Mutations in a minibinder against an aminoglycoside phosphotransferase family protein

The starting design was a 77-residue minibinder that lay against an aminoglycoside phosphotransferase family protein from Actinomycetes, using its first strand, the following loop, and helices 1 and 3.

Target sequence: MERVGDTVRRPLYPWSPSVHDLLLHLERIGFPYSPRFLGLDDEGREVLTYLEGESGGTGWTKVAGEAGLRAMARLLRDFHDAVRDHRPATAWAAHDGTFGAGEFLAHGDFGPWNLVWRGTTPIGILDWDYVWPAPPLHDVAYALEYVAPFRDDDFARDSLHHREPPDRRRRLEIFAEAYGLSSTAGLADEVIAAQELVLRRVERLAAAGHQPHVTWQQTGVLARSAAHLAWSRSHRALFA

Starting binder: MIEIKPNELKIKFGGKDYVIYIKKIFNYSEEDLKIIIELLKEVLKDKELTSKEYKFVKSLLFYIEILVEFKREKEKR

Predicted starting complex, target first:
């Protein structure tokens, strides 16, 4: 990714036209939290608007407290309301574009590091390469893996800055309520299902020769993902 | 001769001037996209293209071919 003035330049992928079509839809309906697609540059790269703010690793600190956690969940709901009726018949990364029952487009990588922050208010969503038709709670479940978190206490201390073990049930409830769910029933199992689904998708991307997923398969990243899944399966009680 | 701006591609070819607006091609019919594909295929035969122009036109051709598939899938509805 290269910043050029008020724009960013990124390489094209086979799913880039599908992503650009989505970004044009979001622009047309006035959804304010996505980059705008401006076209292609003379090197054949996509040209997107730059979203000013804090992003990447600093995003973890933004969801440590409850205010940022709520704001992240509300943004996700706003995105899903904007995208629910956008149902193109086109392919996405490792997905043929077919919508199953109840499915709509998920961001596919909705974590705090992919948001643009001003203070604890998210003002943008980045990294649209993993959009796909997915179960209706997939993005919620994906986000909760990281922000509840569905990780051990060392992760919560080191990434989320929780010196004491976090109240994972409360954080799950806060996120679910801010997103607009009437209940957290079954949500821990949705997180486990999303972890399984993502692992299978990464395996398909690696098998198709896509980077970085080939490297991830070769270097043990997938083994860590399997360990995270096992942790979730053995710690459901923390979320009840 | 090819002039490239993010949303605007100008091509001088076969004694004619063509302008393609990248964001607008998402609204073109399958038939119109195929016309653009055939133009770009003929442009790729031009021995006067720079290496940079050739690479760009190949990338654009691939991109538009994917859009044609998008139009075909939508029409199956």
């Amino acid at each position: 990714m290269e910043r050029v003035g008020d724009t960013v330049r990124r390489p094209l992928y086979p799913w880039s036209p599908s992503v650009h079509d989505l970004l044009l839809h979001l622009e047309r309906i006035g959804f304010p939290y996505s980059p705008r697609f401006l076209g292609l540059d003379d090197e054949g790269r996509e040209v997107l608007t730059y979203l000013e703010g804090e992003s990447g690793g600093t995003g973890w600190t933004k969801v440590a407290g409850e205010a940022g956690l709520r704001a992240m969940a509300r943004l996700l709901r706003d995105f899903h309301d904007a995208v629910r009726d956008h149902r193109p018949a086109t392919a996405w990364a490792a997905h043929d574009g077919t919508f199953g029952a109840g499915e709509f487009l998920a961001h596919g990588d909705f974590g705090p590091w992919n948001l643009v922050w001003r203070g604890t208010t998210p003002i943008g969503i980045l990294d649209w390469d993993y959009v796909w038709p997915a179960p209706p709670l997939h993005d919620v479940a994906y986000a909760l893996e990281y922000v509840a978190p569905f990780r051990d206490d060392d992760f919560a201390r080191d990434s989320l800055h929780h010196r004491e073990p976090p109240d994972r049930r409360r954080r799950l409830e806060i996120f679910a309520e801010a997103y607009g769910l009437s209940s957290t029933a079954g949500l821990a199992d949705e997180v486990i299902a999303a972890q399984e689904l993502v692992l299978r998708r990464v395996e398909r991307l690696a098998a198709a020769g896509h980077q970085p997923h080939v490297t991830w398969q070769q270097t043990g990243v997938l083994a860590r993902s399997a360990a995270h899944l096992a942790w979730s399966r053995s710690h459901r009680a923390l979320f009840a | 001769m090819i002039e490239i701006k993010p949303n605007e591609l100008k091509i001088k070819f076969g004694g004619k001037d063509y302008v393609i607006y990248i964001k607008k091609i998402f609204n073109y019919s399958e038939e119109d996209l195929k016309i653009i594909i055939e133009l770009l295929k003929e442009v790729l035969k031009d021995k006067e293209l720079t290496s940079k122009e050739y690479k760009f036109v190949k990338s654009l051709l691939f991109y538009i071919e994917i859009l044609v598939e998008f139009k075909r899938e939508k029409e199956k509805r």

The binder's loop made backbone hydrogen bonds to target strand residues L38 and L40. Helix 1 covered target L24 and F37, while helix 3 ran from target D42 past P14 and P17 to A89. All structures and binding outcomes here were predicted by computer, not measured. Each variant was compared with its parent, the best design up to that point.

Variant 1. F26->Y changed a helix 1 ring that touched target H20, D21, L24 and F37, and E73->K reversed a helix 3 charge beside target A89. This variant was predicted to bind far less tightly than the parent. Y26 hydrogen-bonded to target D21 but left H20, and K73 only grazed the surface. A hydroxyl may have suited this partly nonpolar patch poorly, although either mutation could have been responsible.

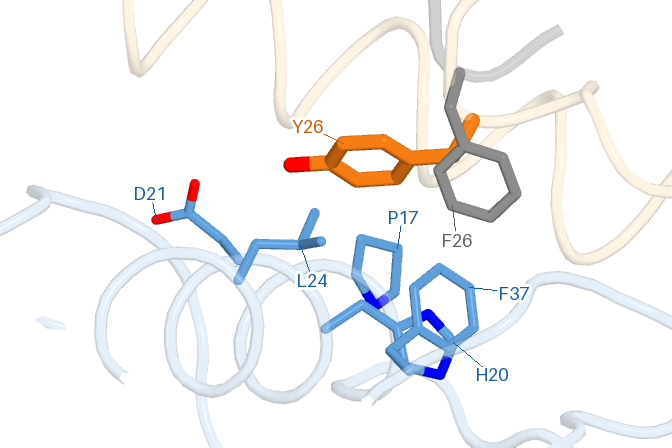
F26->Y near target H20, D21, L24 and F37, with the parent overlaid on the variant's pose (old side chain gray, new orange, target residues blue). Only one of the repeated predictions is pictured each time, with dashes for its possible hydrogen bonds; the discussion ignores those that don't recur across predictions.

Variant 2. K23->V and F26->G shortened two helix 1 residues lying on target L24 and F37; K23 also formed a salt bridge with target E27. Modelled binding moved downward relative to the parent. V23 kept only target L38 and G26 made no lasting contact. Lost packing and charge pairing were likely causes, and glycine also tends to destabilize helices.

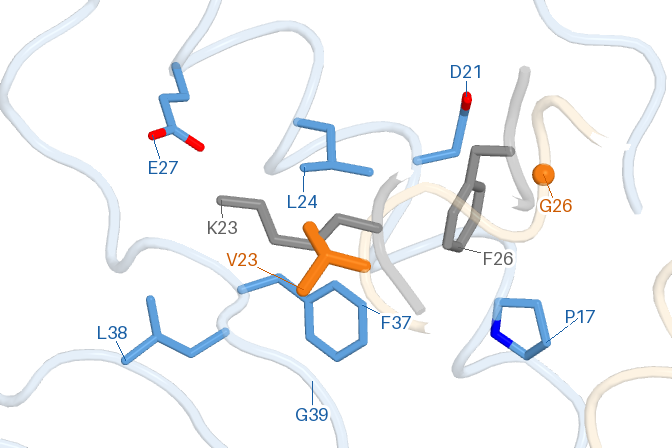
K23->V and F26->G near target L24, E27, F37 and L38.

Variant 3. K5->F, at a strand 1 site that brushed target L40, accompanied F26->Y on the target's H20, D21, L24 and F37 patch. Carrying both, the design was expected to be a much weaker binder. Y26 kept those neighbours and hydrogen-bonded to D21, while F5 skimmed target D42. Binder P6 lost its backbone bond to target L40, suggesting that the loop had been unseated.

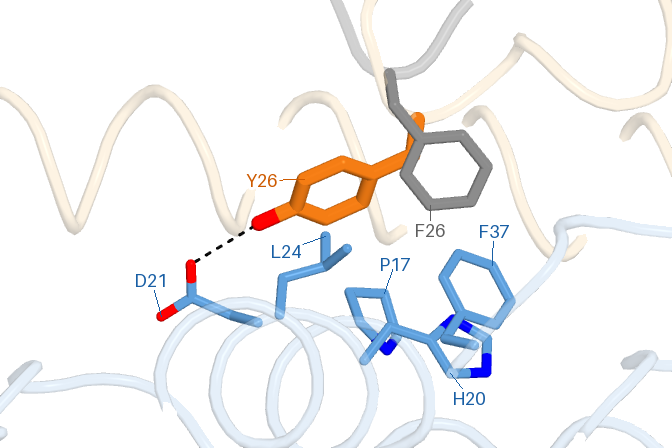
F26->Y near target H20, D21, L24 and F37, with the parent overlaid on the variant's pose.

Variant 4. P6->I altered the loop over target G39 and V47, and F70->M replaced a helix 3 ring against target D21, P88 and T90. Incorporating them was predicted to boost affinity, and both were carried forward. I6 added target L38 and kept the backbone bond to L40, while M70 retained target D21 and T90. Fuller hydrophobic cover of the target strand was a plausible reason, though neither mutation was tested alone.

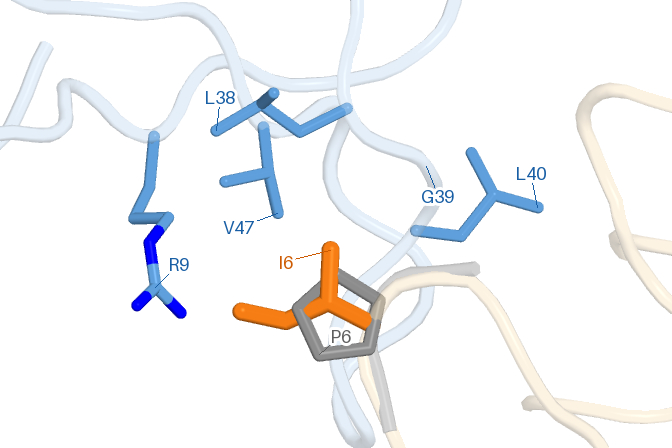
P6->I near target L38, G39, L40 and V47.

Variant 5. In helix 3, K52->F replaced the salt-bridge partner of target D42, and Y63->H replaced a ring that touched target L12 and P17 and hydrogen-bonded to H20. The variant was computed to bind much less tightly than the parent. It could not be placed reliably on the target, so no new contacts could be read. Disturbing both polar interactions together may have been too costly.

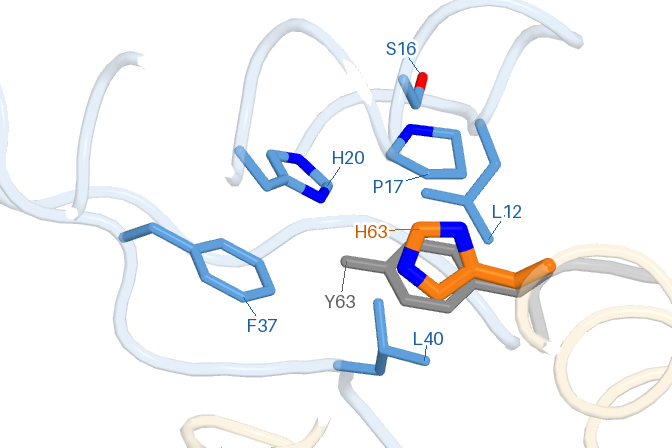
Y63->H near target L12, P17 and H20, with the variant overlaid on the parent's pose.

Variant 6. I22->R changed a helix 1 residue resting on target F37, G39 and L40, and E73->W enlarged the neighbour of target A89. Per the model, binding fell sharply. W73 still met A89, but R22 hardly reached the target strand, and binder I6 lost its backbone bond to target L40. A long, charged side chain probably fitted this nonpolar surface badly.

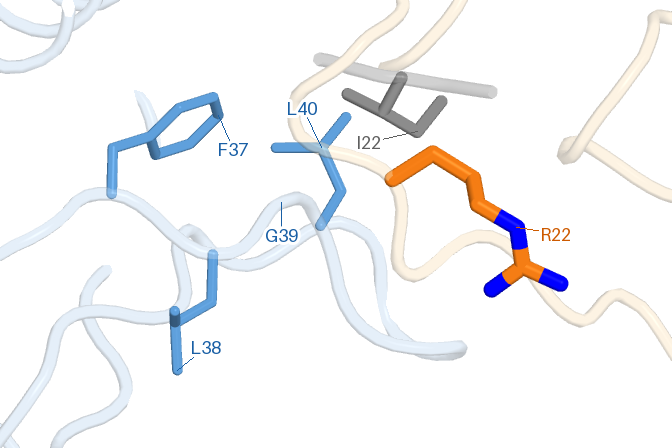
I22->R near target F37, L38, G39 and L40.

Variant 7. K52->E reversed the charge paired with target D42, and Y63->R replaced the ring on target L12, P17 and H20. With these mutations, the design was predicted to be a far weaker binder. No dependable pose emerged. Repulsion between binder E52 and target D42 was one possible cause, and a charge beside the target's nonpolar L12 and P17 was another.

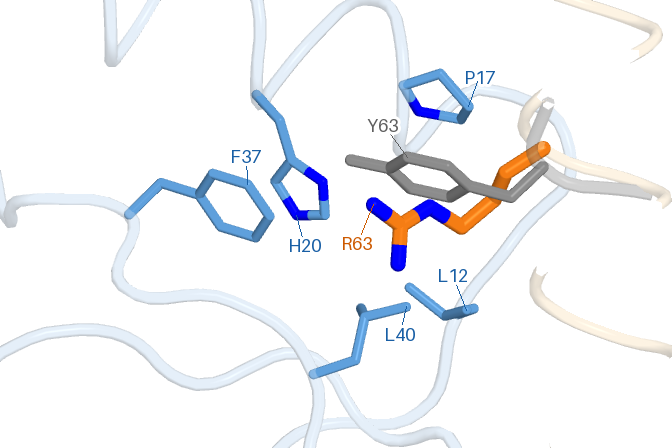
Y63->R near target L12, P17 and H20, with the variant overlaid on the parent's pose.

Variant 8. N7->M in the loop and L67->F in helix 3 changed residues that, in this parent, lightly touched target L38 and P17, respectively. Incorporating them was expected to reduce affinity greatly. M7 stayed marginal and F67 settled on P17, but binder I66 lost target P17, F26 lost target F37, and M70 lost target D21. The larger ring may have displaced its neighbours.

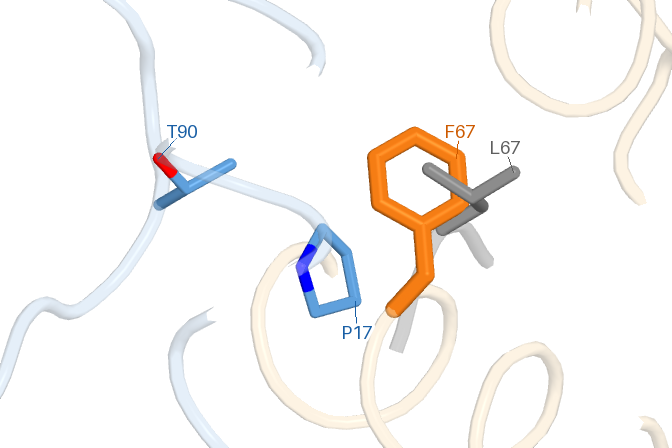
L67->F near target P17 and T90.

Variant 9. K52->I removed the charge facing target D42, and E73->Y put a ring at the position touching target A89. The resulting binder was modelled as binding far less tightly than the parent. Its pose shifted, with I52 scarcely meeting D42 and Y73 finding no stable partner. This was consistent with the salt bridge helping to position helix 3, though its role was not isolated.

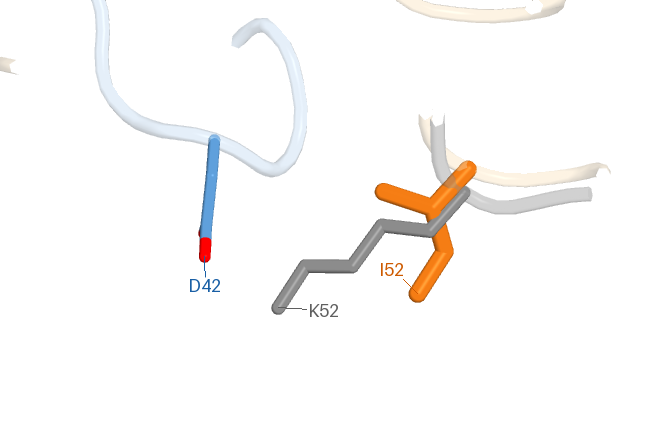
K52->I near target D42.

Variant 10. Y63->V shrank the residue on target L12, P17 and H20, while I66->F enlarged its helix 3 neighbour on target P14 and P17. Computed binding moved neither clearly up nor down, and the parent was retained. V63 kept only P17, whereas F66 spread over target W15, P17 and S18, and binder S59 hydrogen-bonded to the backbone of target G44. These gains may have offset the missing tyrosine.

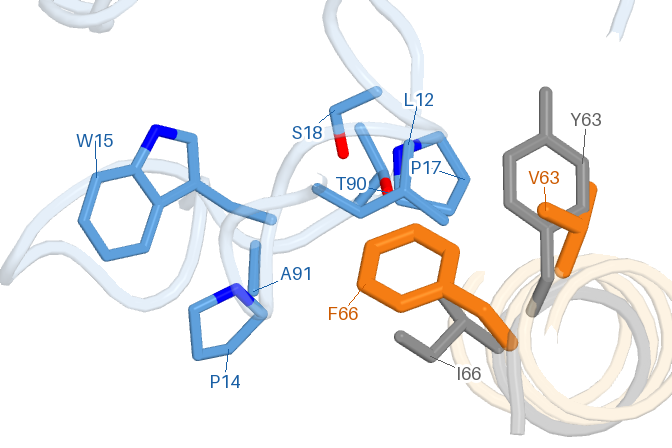
Y63->V and I66->F near target L12, P14, W15, P17 and S18.

Variant 11. K23->R changed the residue that paired with target E27 and lay on L24, F37 and L38, and F62->W enlarged a helix 3 ring on target P14. Carrying the pair, the design was predicted to be a stronger binder, and it became the parent. R23 kept lysine's contacts and added a hydrogen bond to the backbone of target F37, while W62 covered target L12, Y13 and P14. Arginine's extra hydrogen-bond donors and tryptophan's broader face could each have helped.

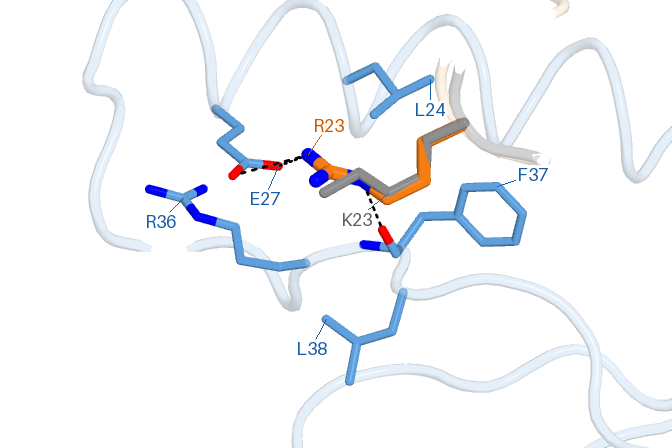
K23->R near target L24, E27, F37 and L38.

Variant 12. I4->Y changed a strand 1 residue against target D42, and R23->K restored lysine beside target E27 and F37. Together they were expected to reduce affinity. Y4 touched target L40, D41 and D42 and hydrogen-bonded to the L40 backbone, but binder I22 lost its contact with L40. K23 kept the salt bridge without the bond to target F37. These losses may have outweighed the tyrosine's added contacts.

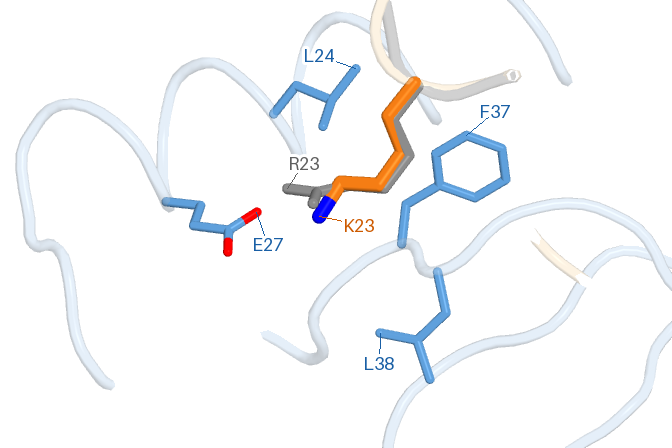
R23->K near target L24, E27, F37 and L38.

Variant 13. F26->Y changed the ring then touching target P17, H20, D21, L24 and F37, and I66->T made a contact with target P14 and P17 smaller and more polar. This variant was predicted to bind less tightly than the parent. Y26 retained only target D21, and T66 only target P17. Both new hydroxyls sat where nonpolar packing had been, which probably explained the decline.

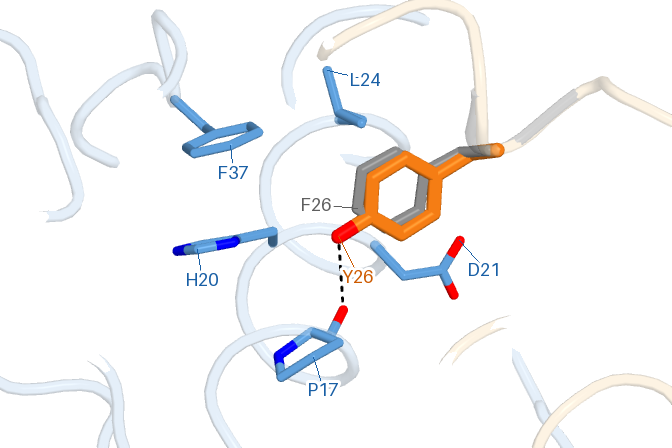
F26->Y near target P17, H20, D21, L24 and F37.

Variant 14. K12->N in strand 2 and K16->R in strand 3 changed residues with no persistent target contact. In the model, binding stayed about level, and neither mutation was kept. The new side chains also remained off the target, presumably why they mattered little.

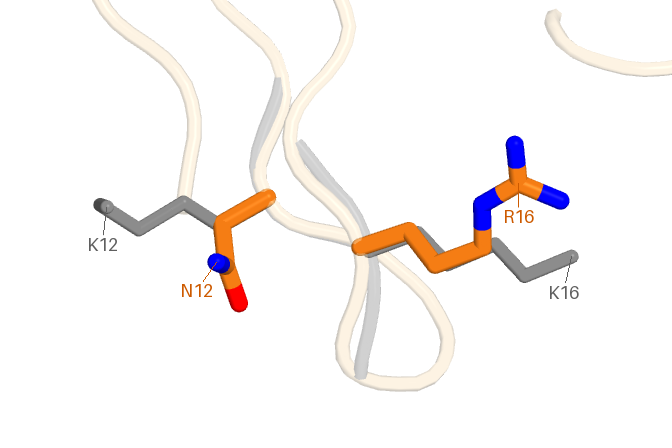
K12->N and K16->R, with no target residue near enough to draw.

Variant 15. In helix 3, F56->Y changed a ring on target D41 and D42, and W62->Y a ring on target L12, Y13 and P14. With both, the design was computed to bind much like the parent, which stayed in place. Y56 kept its contacts and added target G44, while Y62 made no sustained contact. Either the effects cancelled or the tryptophan's contacts contributed little.

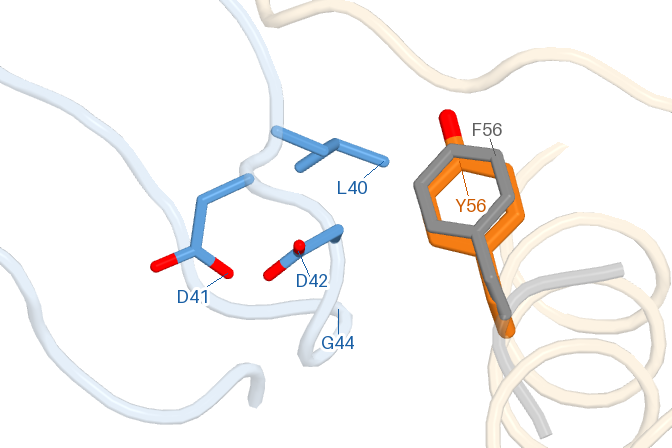
F56->Y near target L40, D41, D42 and G44.

Variant 16. I4->V trimmed the residue against target D42, and S59->I replaced a helix 3 serine that had no regular target contact. Incorporating them was predicted to boost affinity, and both were kept. V4 touched target D41 and D42 and I59 rested on target G44, although binder F56 lost target D41. Isoleucine may have filled space over the glycine, which has no side chain, but the two effects were not separated.

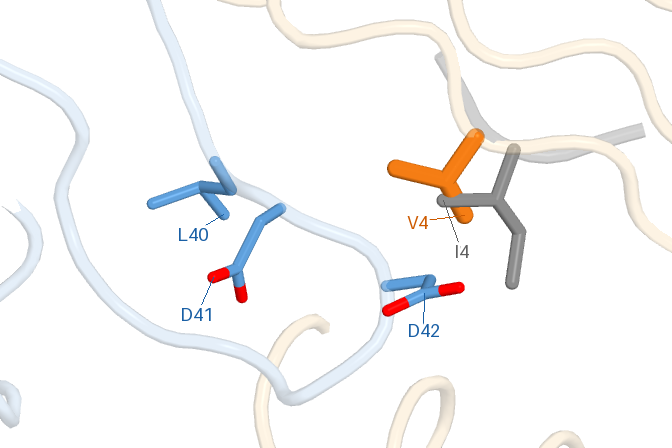
I4->V near target L40, D41 and D42.

Variant 16 was the best design overall and was predicted to bind far more tightly than the start, with a confidently modelled interface. It carried I4->V, P6->I, K23->R, S59->I, F62->W and F70->M.

Final binder: MIEVKINELKIKFGGKDYVIYIRKIFNYSEEDLKIIIELLKEVLKDKELTSKEYKFVKILLWYIEILVEMKREKEKR

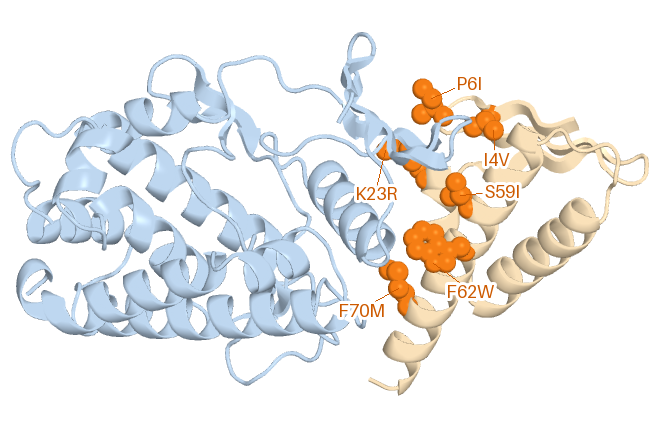
The final complex, with the target pale blue, the binder pale orange, and side chains that differ from the start as orange spheres.

Because mutations came in pairs, preferences at single positions remained inferences. The predictions favored a nonpolar core of binder I6 and I22 on the target's F37 to L40 stretch and binder F26 beside target L24, with the backbone bond from binder position 6 to target L40 intact. Around this core they favored positive charges, binder R23 facing target E27 and binder K52 facing target D42. Aliphatic side chains suited binder positions 4 and 59, and methionine suited 70. The surface around target P14 and P17 appeared to need hydrophobic cover from binder positions 63 and 66, with a ring at either one, while tryptophan at 62 seemed replaceable.

The predictions disfavored variants with tyrosine or glycine at binder position 26, arginine at 22, valine at 23, histidine or arginine at 63, or phenylalanine at 67, as well as every variant that replaced binder K52 or E73. They generally favored extending existing contacts while leaving the loop seated and both salt bridges in place.